The target was FliT, a flagellar protein from Pseudomonas.

Target sequence: MSQAQVVESYERLLAQSRRMHECAAQGDWAEILLLKSQGLIDEETLRRQEAGVQLDEEHRRRKFELIKQILELEVEVRKCLADRQSHLGALILAGRLKRGQGKAYRPTATVRPLFKTVVRPEV

Starting binder sequence: SEKEFIELAADISIILLDKIQEVNRNSGKYISAKKAKSIVARVMKVDDPEELEKLVEEIMKEIDKAAQ

Here is the predicted structure of the unmutated complex.
Amino acid sequence: MSQAQVVESYERLLAQSRRMHECAAQGDWAEILLLKSQGLIDEETLRRQEAGVQLDEEHRRRKFELIKQILELEVEVRKCLADRQSHLGALILAGRLKRGQGKAYRPTATVRPLFKTVVRPEV
Amino acid sequence: SEKEFIELAADISIILLDKIQEVNRNSGKYISAKKAKSIVARVMKVDDPEELEKLVEEIMKEIDKAAQ
């Protein structure tokens, strides 16, 4: 796998993130489930393929820029999900169960390991 | 309703996938895409709220253990 193909793979991940963001704005959470499932497959593939590839400075910068855009979009989708999760949790607890009321997942701001091992941000 | 329950299961699946992605990105640990798909299949198969809650607790323990 070439360094150009690594960058192309990150471009595909960005395109998936843009589609998830569009779906979140439209309330199409079924499509987000499909896109997220495919995204995990794509990240798994990229993790294995990238491990043997050296990126020059130009391609490393481009990769970092793509990752930054992906993470920014994912933050926005998570905000929409958190709002939706809170509403659904309240609905279920009001109708059925008292245990765990209001204890939905809270996203953390930290996003690191796949990108951490391969990212060298410039100062 | 049955439709609302299916939507809840799908949303829970999205949350679990997001958690798995976080583990894969933020730790030195790794949960395979195949296992992630199996987790979603298990969640979407459940048709009872109490069983769904128990299953999610079990899956969260599995994810946490994998993240150690």

All structures and binding effects described here were predicted by computation, not measured in a laboratory.

## Design 1

Glu4→Gln and Glu22→Arg were made in the binder's first helix, where Glu4 grazed target Leu91 and Glu22 had no stable contact. Tighter binding was computed, and this design became the current lead.

The binder shifted: Gln4 settled against target Leu91, Arg22 lay along Arg78 despite their shared charge, and binder Gln21 added packing with Glu43. Better packing may explain the gain, but neither substitution was tested alone.

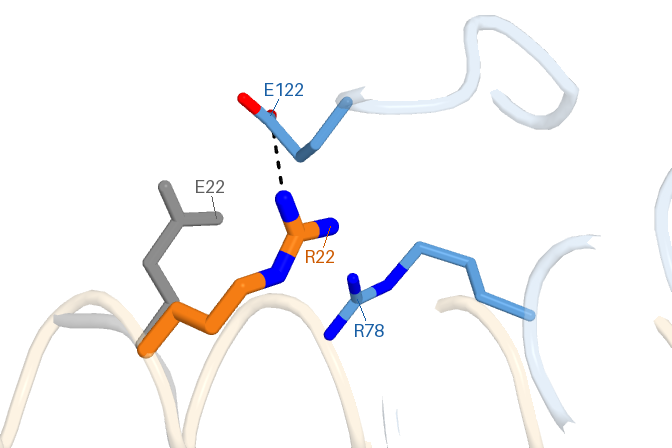
Glu22→Arg near target Arg78 and Glu122, with the old binder overlaid on the new pose (old side chain gray, new orange, target residues blue). Each close-up shows one of several predicted models, with close polar atoms joined by dashes; a bond that most other predictions lack is treated as absent in the text.

## Design 2

Leu8→Met, Ile14→Lys and Arg25→Gly altered the first helix. Leu8 had touched target Ile92 and Phe115, Ile14 had nestled among Trp29, Ile32, Leu33 and Leu81, and Arg25 had formed salt bridges with Glu43 and Glu74. The variant was predicted to be strongly affinity-lowering.

No reliable complex emerged. Burying lysine in a hydrophobic patch and deleting the arginine side chain were both plausible causes.

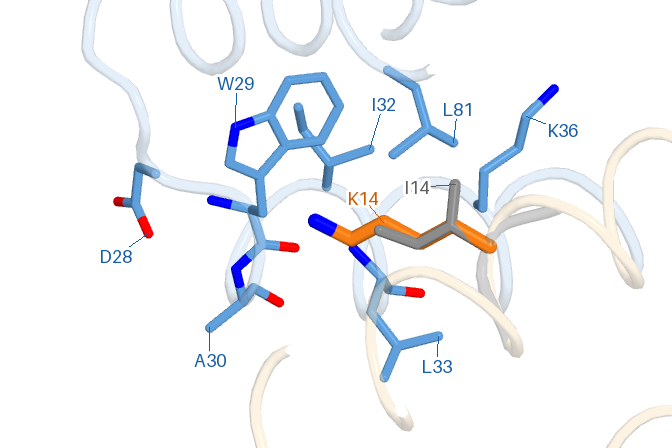
Ile14→Lys overlaid on the earlier pose, near target Trp29, Ile32, Leu33 and Leu81.

## Design 3

Asn24→Ala replaced a first-helix residue joined to target Arg47 by a backbone hydrogen bond, and Glu57→Lys reversed a third-helix charge paired with Arg112. With these substitutions, predicted affinity fell.

Neither new residue kept a stable contact, and binder Asp18 came near the similarly charged target Glu74. This design alone could not show which loss mattered.

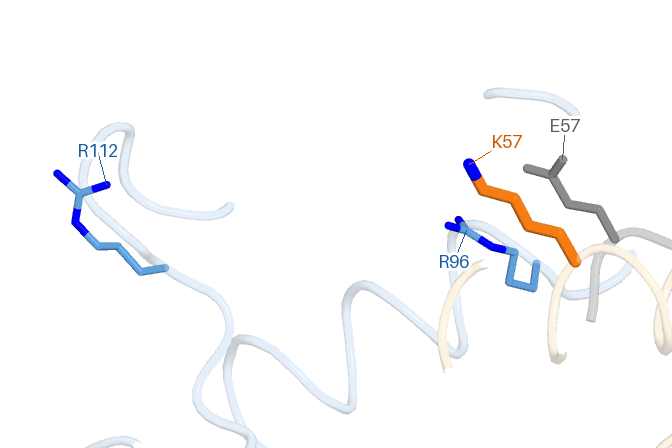
Glu57→Lys with target Arg96 and Arg112.

## Design 4

Phe5→Lys, Ile20→Leu and Arg25→Tyr were evaluated in the first helix. Phe5 had rested against target Ile92, Ile20 had brushed Leu40, and Arg25 had bridged Glu43 and Glu74. This binder was predicted to bind far more weakly than the current lead.

Its position on the target was uncertain. Tyrosine cannot balance the glutamates' charge, and lysine is a poor partner for isoleucine, so either could have contributed.

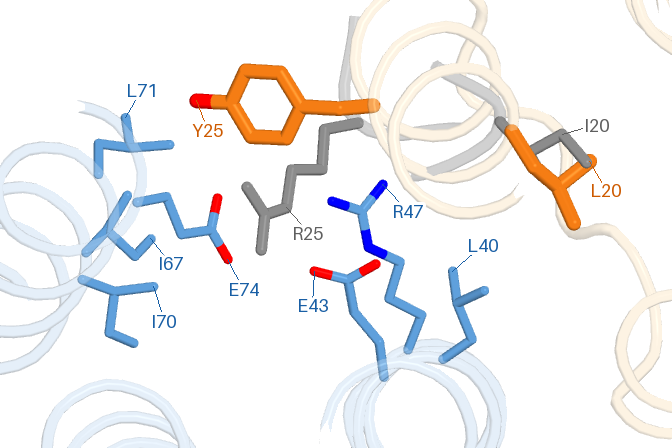
Arg25→Tyr and Ile20→Leu with target Leu40, Glu43, Arg47 and Glu74.

## Design 5

The substitutions were Ile12→Asp and Arg22→Leu in the first helix and Tyr30→His in the following loop. Ile12 had contacted target Phe115, Arg22 had lain along Arg78, and Tyr30 had hydrogen-bonded to Glu44 while leaning on it and Arg47. The modelled hold on the target became much looser.

In an altered pose, Asp12 only skimmed target Leu81, Leu22 skimmed Ile67, and His30 disengaged. Binder Ser13, Ile14 and Asp18 also lost packing, suggesting disruption well beyond the substituted sites.

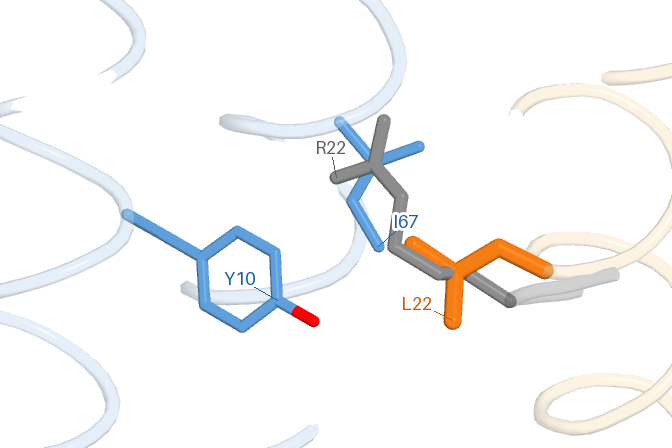
Arg22→Leu near target Tyr10 and Ile67, with the old binder overlaid on the new pose.

## Design 6

Leu17→Phe and Gln21→Glu in the first helix accompanied Asp48→Glu in a loop. Leu17 had lain against target Lys36, Ser37 and Leu40. Gln21 had touched Leu40 and hydrogen-bonded to Lys36 and Glu43, while Asp48 grazed Arg99. Much weaker binding was computed.

The binder moved, with Phe17 additionally reaching target Leu33 and Glu48 making no lasting contact. Glu21 paired with Lys36 but sat near Glu43 and Glu74, where repulsion may have outweighed that salt bridge.

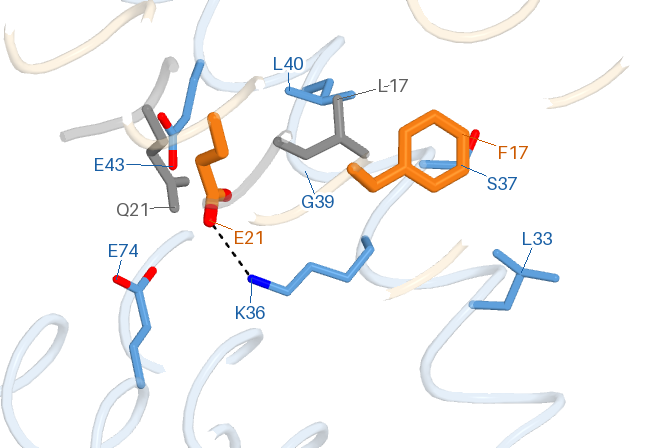
Gln21→Glu and Leu17→Phe with target Leu33, Lys36, Leu40, Glu43 and Glu74.

## Design 7

Leu17→Met was combined with Leu52→Val and Met60→Ser in the third helix. Leu17 had contacted target Lys36, Ser37 and Leu40, Leu52 had no regular partner, and Met60 brushed Thr117. The variant was predicted to lower affinity sharply.

Met17 kept the same neighbours, and Val52 and Ser60 stayed clear of the target. The contacts did not explain so large a loss, although smaller third-helix residues might have loosened the binder's own fold.

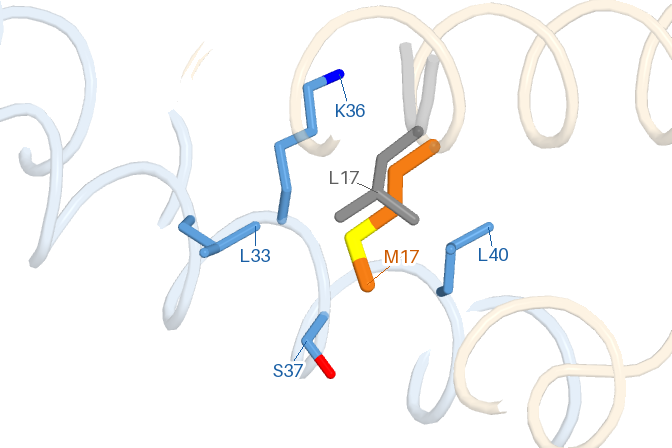
Leu17→Met with target Leu33, Lys36, Ser37 and Leu40.

## Design 8

Ile14→Met and Arg22→Tyr replaced first-helix residues that had contacted the target's Trp29, Ile32, Leu33 and Leu81 patch and its Arg78, respectively. Predicted affinity fell steeply.

As the binder repositioned, Met14 kept target Ile32 and Leu33 but traded Trp29 and Leu81 for Lys36, and Tyr22 disengaged. Binder Glu7 lost its salt bridge to Arg84, and binder Ile15 left Leu81. Branched isoleucine may fit this patch better than flexible methionine, though Tyr22 could share responsibility.

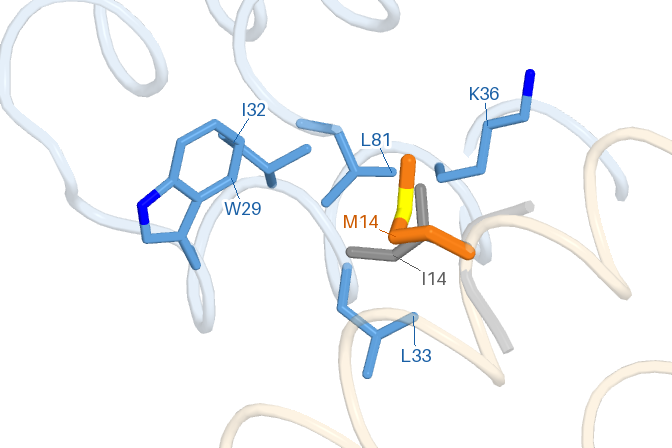
Ile14→Met with target Trp29, Ile32, Leu33, Lys36 and Leu81.

## Design 9

Glu7→Asp and Leu16→Phe were evaluated in the first helix, where Glu7 paired with target Arg84 and Leu16 lacked a stable contact. This binder was predicted to bind about as strongly as the current lead, which was retained.

Asp7 preserved the salt bridge and Phe16 stayed off the target. A shorter acid apparently sufficed to reach Arg84.

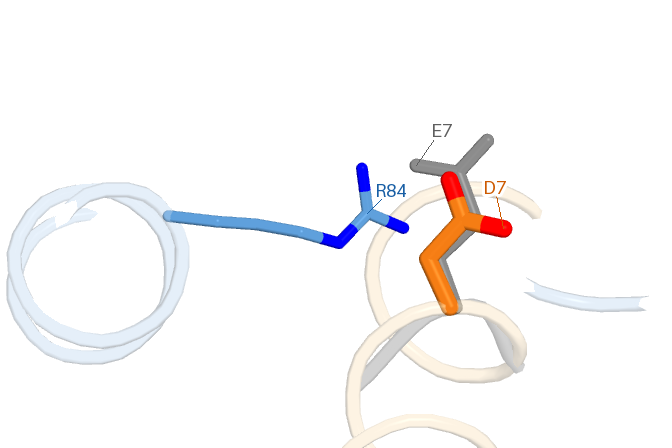
Glu7→Asp with target Arg84.

## Design 10

The first helix received Leu8→Ala, Ala10→Lys and Gln21→Lys. Leu8 had contacted target Ile92 and Phe115, Ala10 had grazed Leu33, and Gln21 had hydrogen-bonded to Lys36 and Glu43. The predicted hold on the target was looser.

In a displaced pose, Ala8 met target Leu88 instead, and Lys10 only brushed Ala30 and Leu33. Lys21 paired with Glu43 and Glu74 but approached Lys36. Either charge at position 21 thus met a like charge, which may favor a neutral amide, although losing Leu8 could also have mattered.

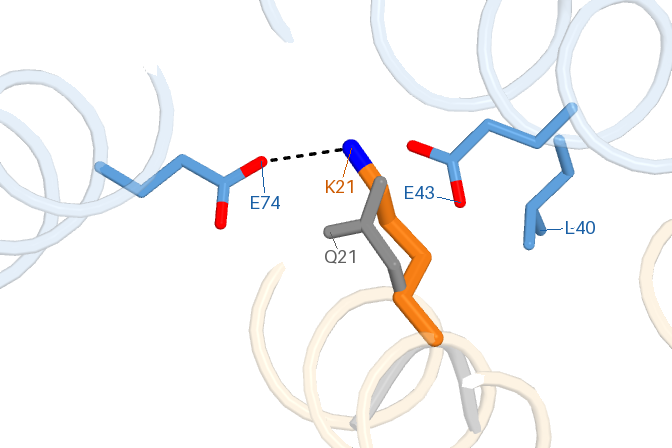
Gln21→Lys near target Leu40, Glu43 and Glu74, with the old binder overlaid on the new pose.

## Design 11

Ile20→Val and Arg25→Lys in the first helix accompanied Asp48→Tyr in a loop. Ile20 and Asp48 had lightly touched target Leu40 and Arg99, respectively, and Arg25 had bridged Glu43 and Glu74. Markedly weaker binding was computed.

The binder shifted, bringing Val20 against target Leu40, while Tyr48 found no partner. Lys25 kept only Glu74, and binder Gln21 lost packing with Glu43. Arginine's broad guanidinium group may span these glutamates better than lysine's amine.

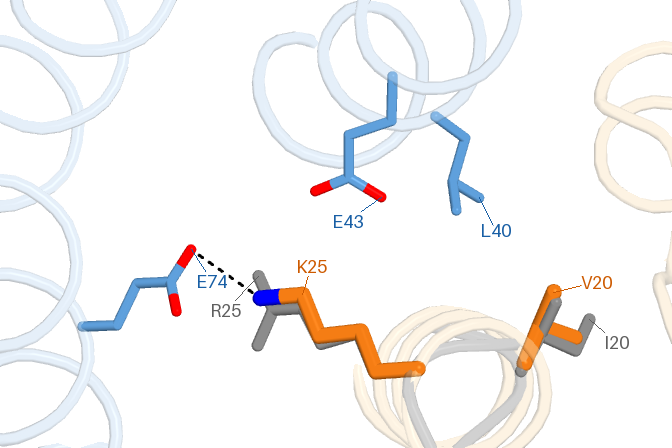
Arg25→Lys and Ile20→Val near target Leu40, Glu43 and Glu74, with the old binder overlaid on the new pose.

## Design 12

This design combined Gln21→Asn, Tyr30→Lys and Glu53→Leu. Gln21 had hydrogen-bonded to target Lys36 and Glu43, loop residue Tyr30 had engaged Glu44 and Arg47, and third-helix Glu53 had paired with Arg96 and touched Leu114. The variant was predicted to be severely affinity-lowering.

No dependable binding mode was found. Asparagine may be too short to replace glutamine here, but the simultaneous loss of the tyrosine and glutamate prevented attribution.

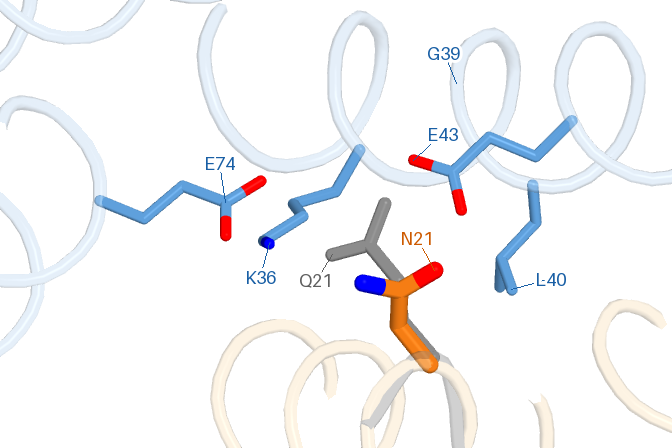
Gln21→Asn overlaid on the earlier pose, near target Lys36, Leu40, Glu43 and Glu74.

## Design 13

Glu7→Arg, Gln21→Glu and Glu53→Asp altered residues that had formed polar contacts with target Arg84, with Lys36 and Glu43, and with Arg96, respectively. With these substitutions, predicted affinity dropped sharply.

In a changed pose, Arg7 faced target Arg84 and Asp53 lost contact. Glu21 again paired with Lys36 while lying near Glu43 and Glu74. Repulsion at both first-helix sites was a likely contributor.

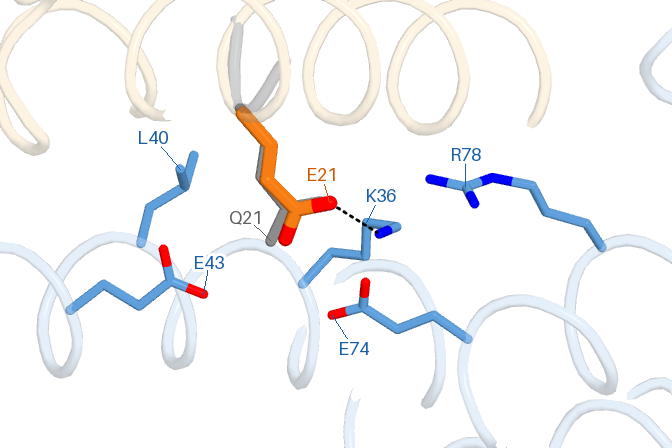
Gln21→Glu near target Lys36, Glu43 and Glu74, with the old binder overlaid on the new pose.

## Design 14

Arg25→Lys was evaluated with Ala36→Val in the second helix. Arg25 had bridged target Glu43 and Glu74, and Ala36 had skimmed Leu40. This binder was predicted to bind much more weakly than the current lead.

It could not be placed reliably. Together with design 11, this suggested that positive charge alone was insufficient at position 25, although crowding by Val36 was not excluded.

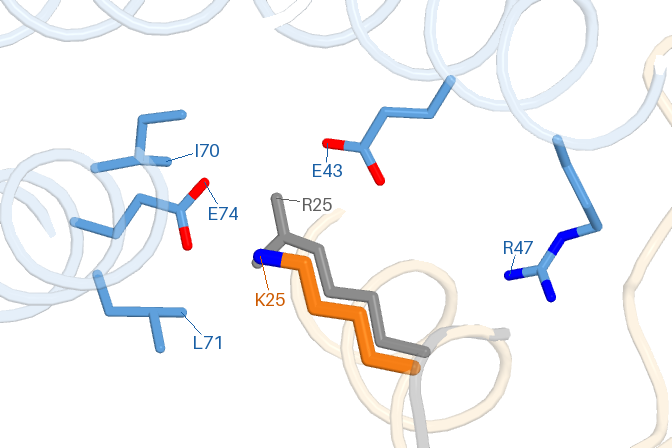
Arg25→Lys overlaid on the earlier pose, near target Glu43, Arg47 and Glu74.

## Design 15

The substitutions were Glu7→Arg, Ile14→Ala and Leu52→Tyr. Glu7 had paired with target Arg84, Ile14 had filled the hydrophobic patch around Trp29, and third-helix Leu52 had no consistent target contact. The computed hold became far looser.

The bound arrangement was unresolved. Alanine would leave the patch largely uncovered and arginine could repel Arg84, while the tyrosine's effect was unknown.

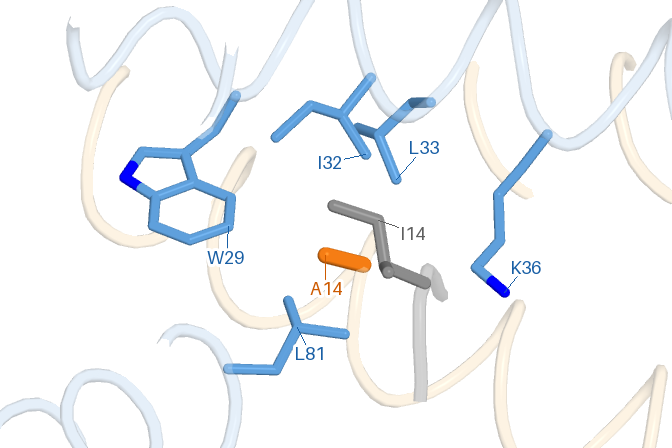
Ile14→Ala with target Trp29, Ile32, Leu33, Lys36 and Leu81.

## Design 16

Pro49→Glu and Glu57→Lys were made in the third helix, where Pro49 touched target Ile92 and Glu57 paired with Arg112. Essentially unaltered binding was computed, and the current lead was kept.

The binder moved, leaving Glu49 grazing target Leu88 and Lys57 without a partner. Both original contacts appeared dispensable, making Asn24→Ala the likelier cause of the loss in design 3.

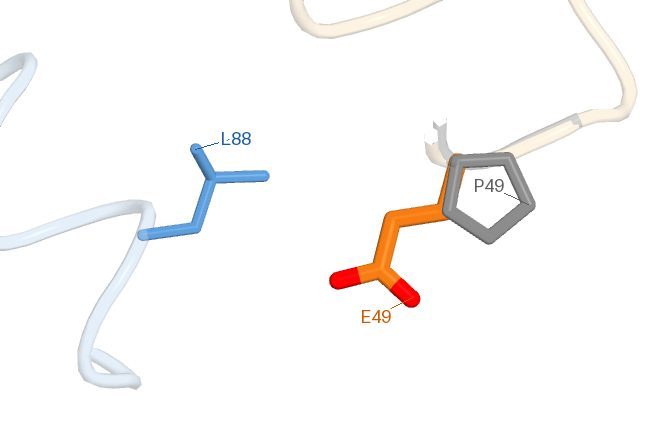
Pro49→Glu near target Leu88, with the old binder overlaid on the new pose.

## Design 17

Ala10→Ile and Asp11→Leu in the first helix accompanied Lys45→Ala in the second. Ala10 had grazed target Leu33, Asp11 had touched Leu81 and Leu88 and paired with Arg84, and Lys45 had no stable contact. The variant was predicted to be affinity-enhancing and became the current lead.

Ile10 rested against target Trp29, Ala30 and Leu33, and Leu11 against Trp29, Arg84 and Gln85, while Ala45 stayed clear. Binder Glu7 gained packing and a hydrogen bond with Trp29, and binder Gln4 reached Leu88. Greater hydrophobic coverage around Trp29 probably outweighed the lost salt bridge, though no substitution was isolated.

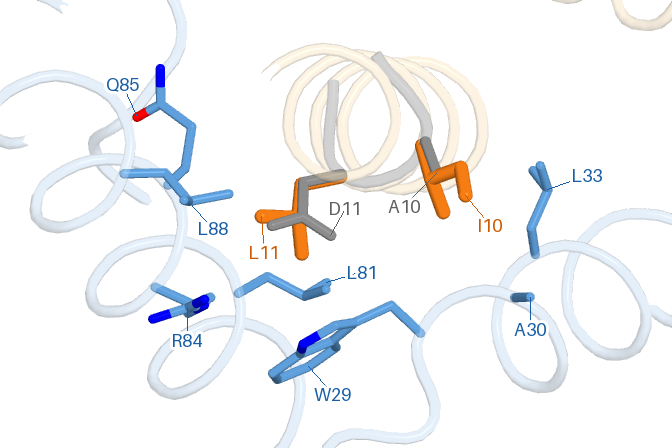
Asp11→Leu and Ala10→Ile with target Trp29, Ala30, Leu33, Arg84 and Gln85.

## Design 18

Leu11→Thr was combined with Ser38→Lys in the second helix and Glu53→Ala in the third. Leu11 had contacted target Trp29, Arg84 and Gln85, and Ser38 had no regular partner. In the current lead, Glu53 paired with Arg112 and touched Phe115. Predicted affinity stayed about where it was, so the substitutions were not carried forward.

Thr11 kept target Arg84 and Gln85, but both it and binder Glu7 lost Trp29. Ala53 touched Leu114, and Lys38 remained off the target. Leucine therefore seemed unnecessary at position 11, pointing to Ile10 or the removal of Asp11 as the likelier source of the preceding gain.

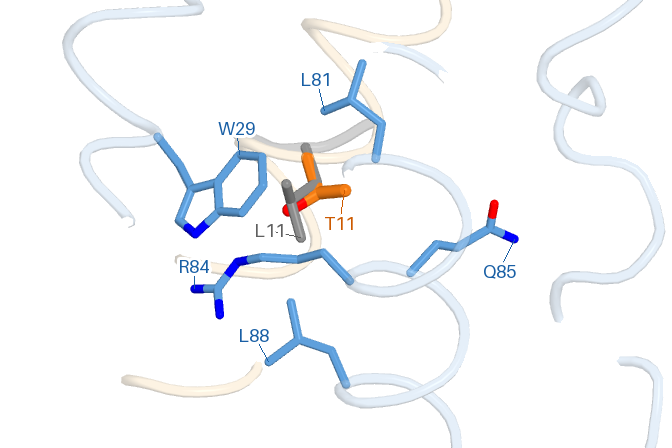
Leu11→Thr with target Trp29, Leu81, Arg84, Gln85 and Leu88.

## Final design and target preferences

Design 17 was the best overall, carrying Glu4→Gln, Ala10→Ile, Asp11→Leu, Glu22→Arg and Lys45→Ala. It had a confidently modelled interface and was predicted to bind more tightly than the starting binder.

Final binder sequence: SEKQFIELAILISIILLDKIQRVNRNSGKYISAKKAKSIVARVMAVDDPEELEKLVEEIMKEIDKAAQ

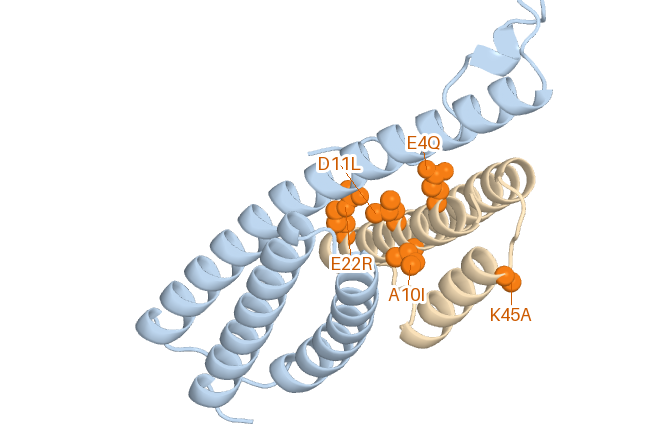
The final complex, with the target pale blue, the binder pale orange and side chains differing from the start as orange spheres.

The predictions favored an interface carried mainly by the binder's first helix, although substitutions always came in combination, so individual preferences remain inferences. One end favored hydrophobic side chains: Ile10 and Ile14 around target Trp29 and Leu33, and Leu8 and Ile12 toward Phe115. Binder Ile15 and Leu17 continued this face over target Leu81 and Leu40. Position 11 accepted leucine or threonine, and position 7 either acid opposite target Arg84.

Farther along, the predictions favored specific polar side chains: neutral Gln21 between target Lys36 and Glu43, and Arg25 spanning Glu43 and Glu74. They also supported keeping binder Asp18 by target Lys36 and Arg78, Arg22 along Arg78, Asn24 by Arg47, and Tyr30 by Glu44. Third-helix salt bridges appeared less important.

The predictions argued against replacing binder Ile14 or Arg25, even conservatively, against charging or shortening Gln21, and against placing a positive charge at position 7.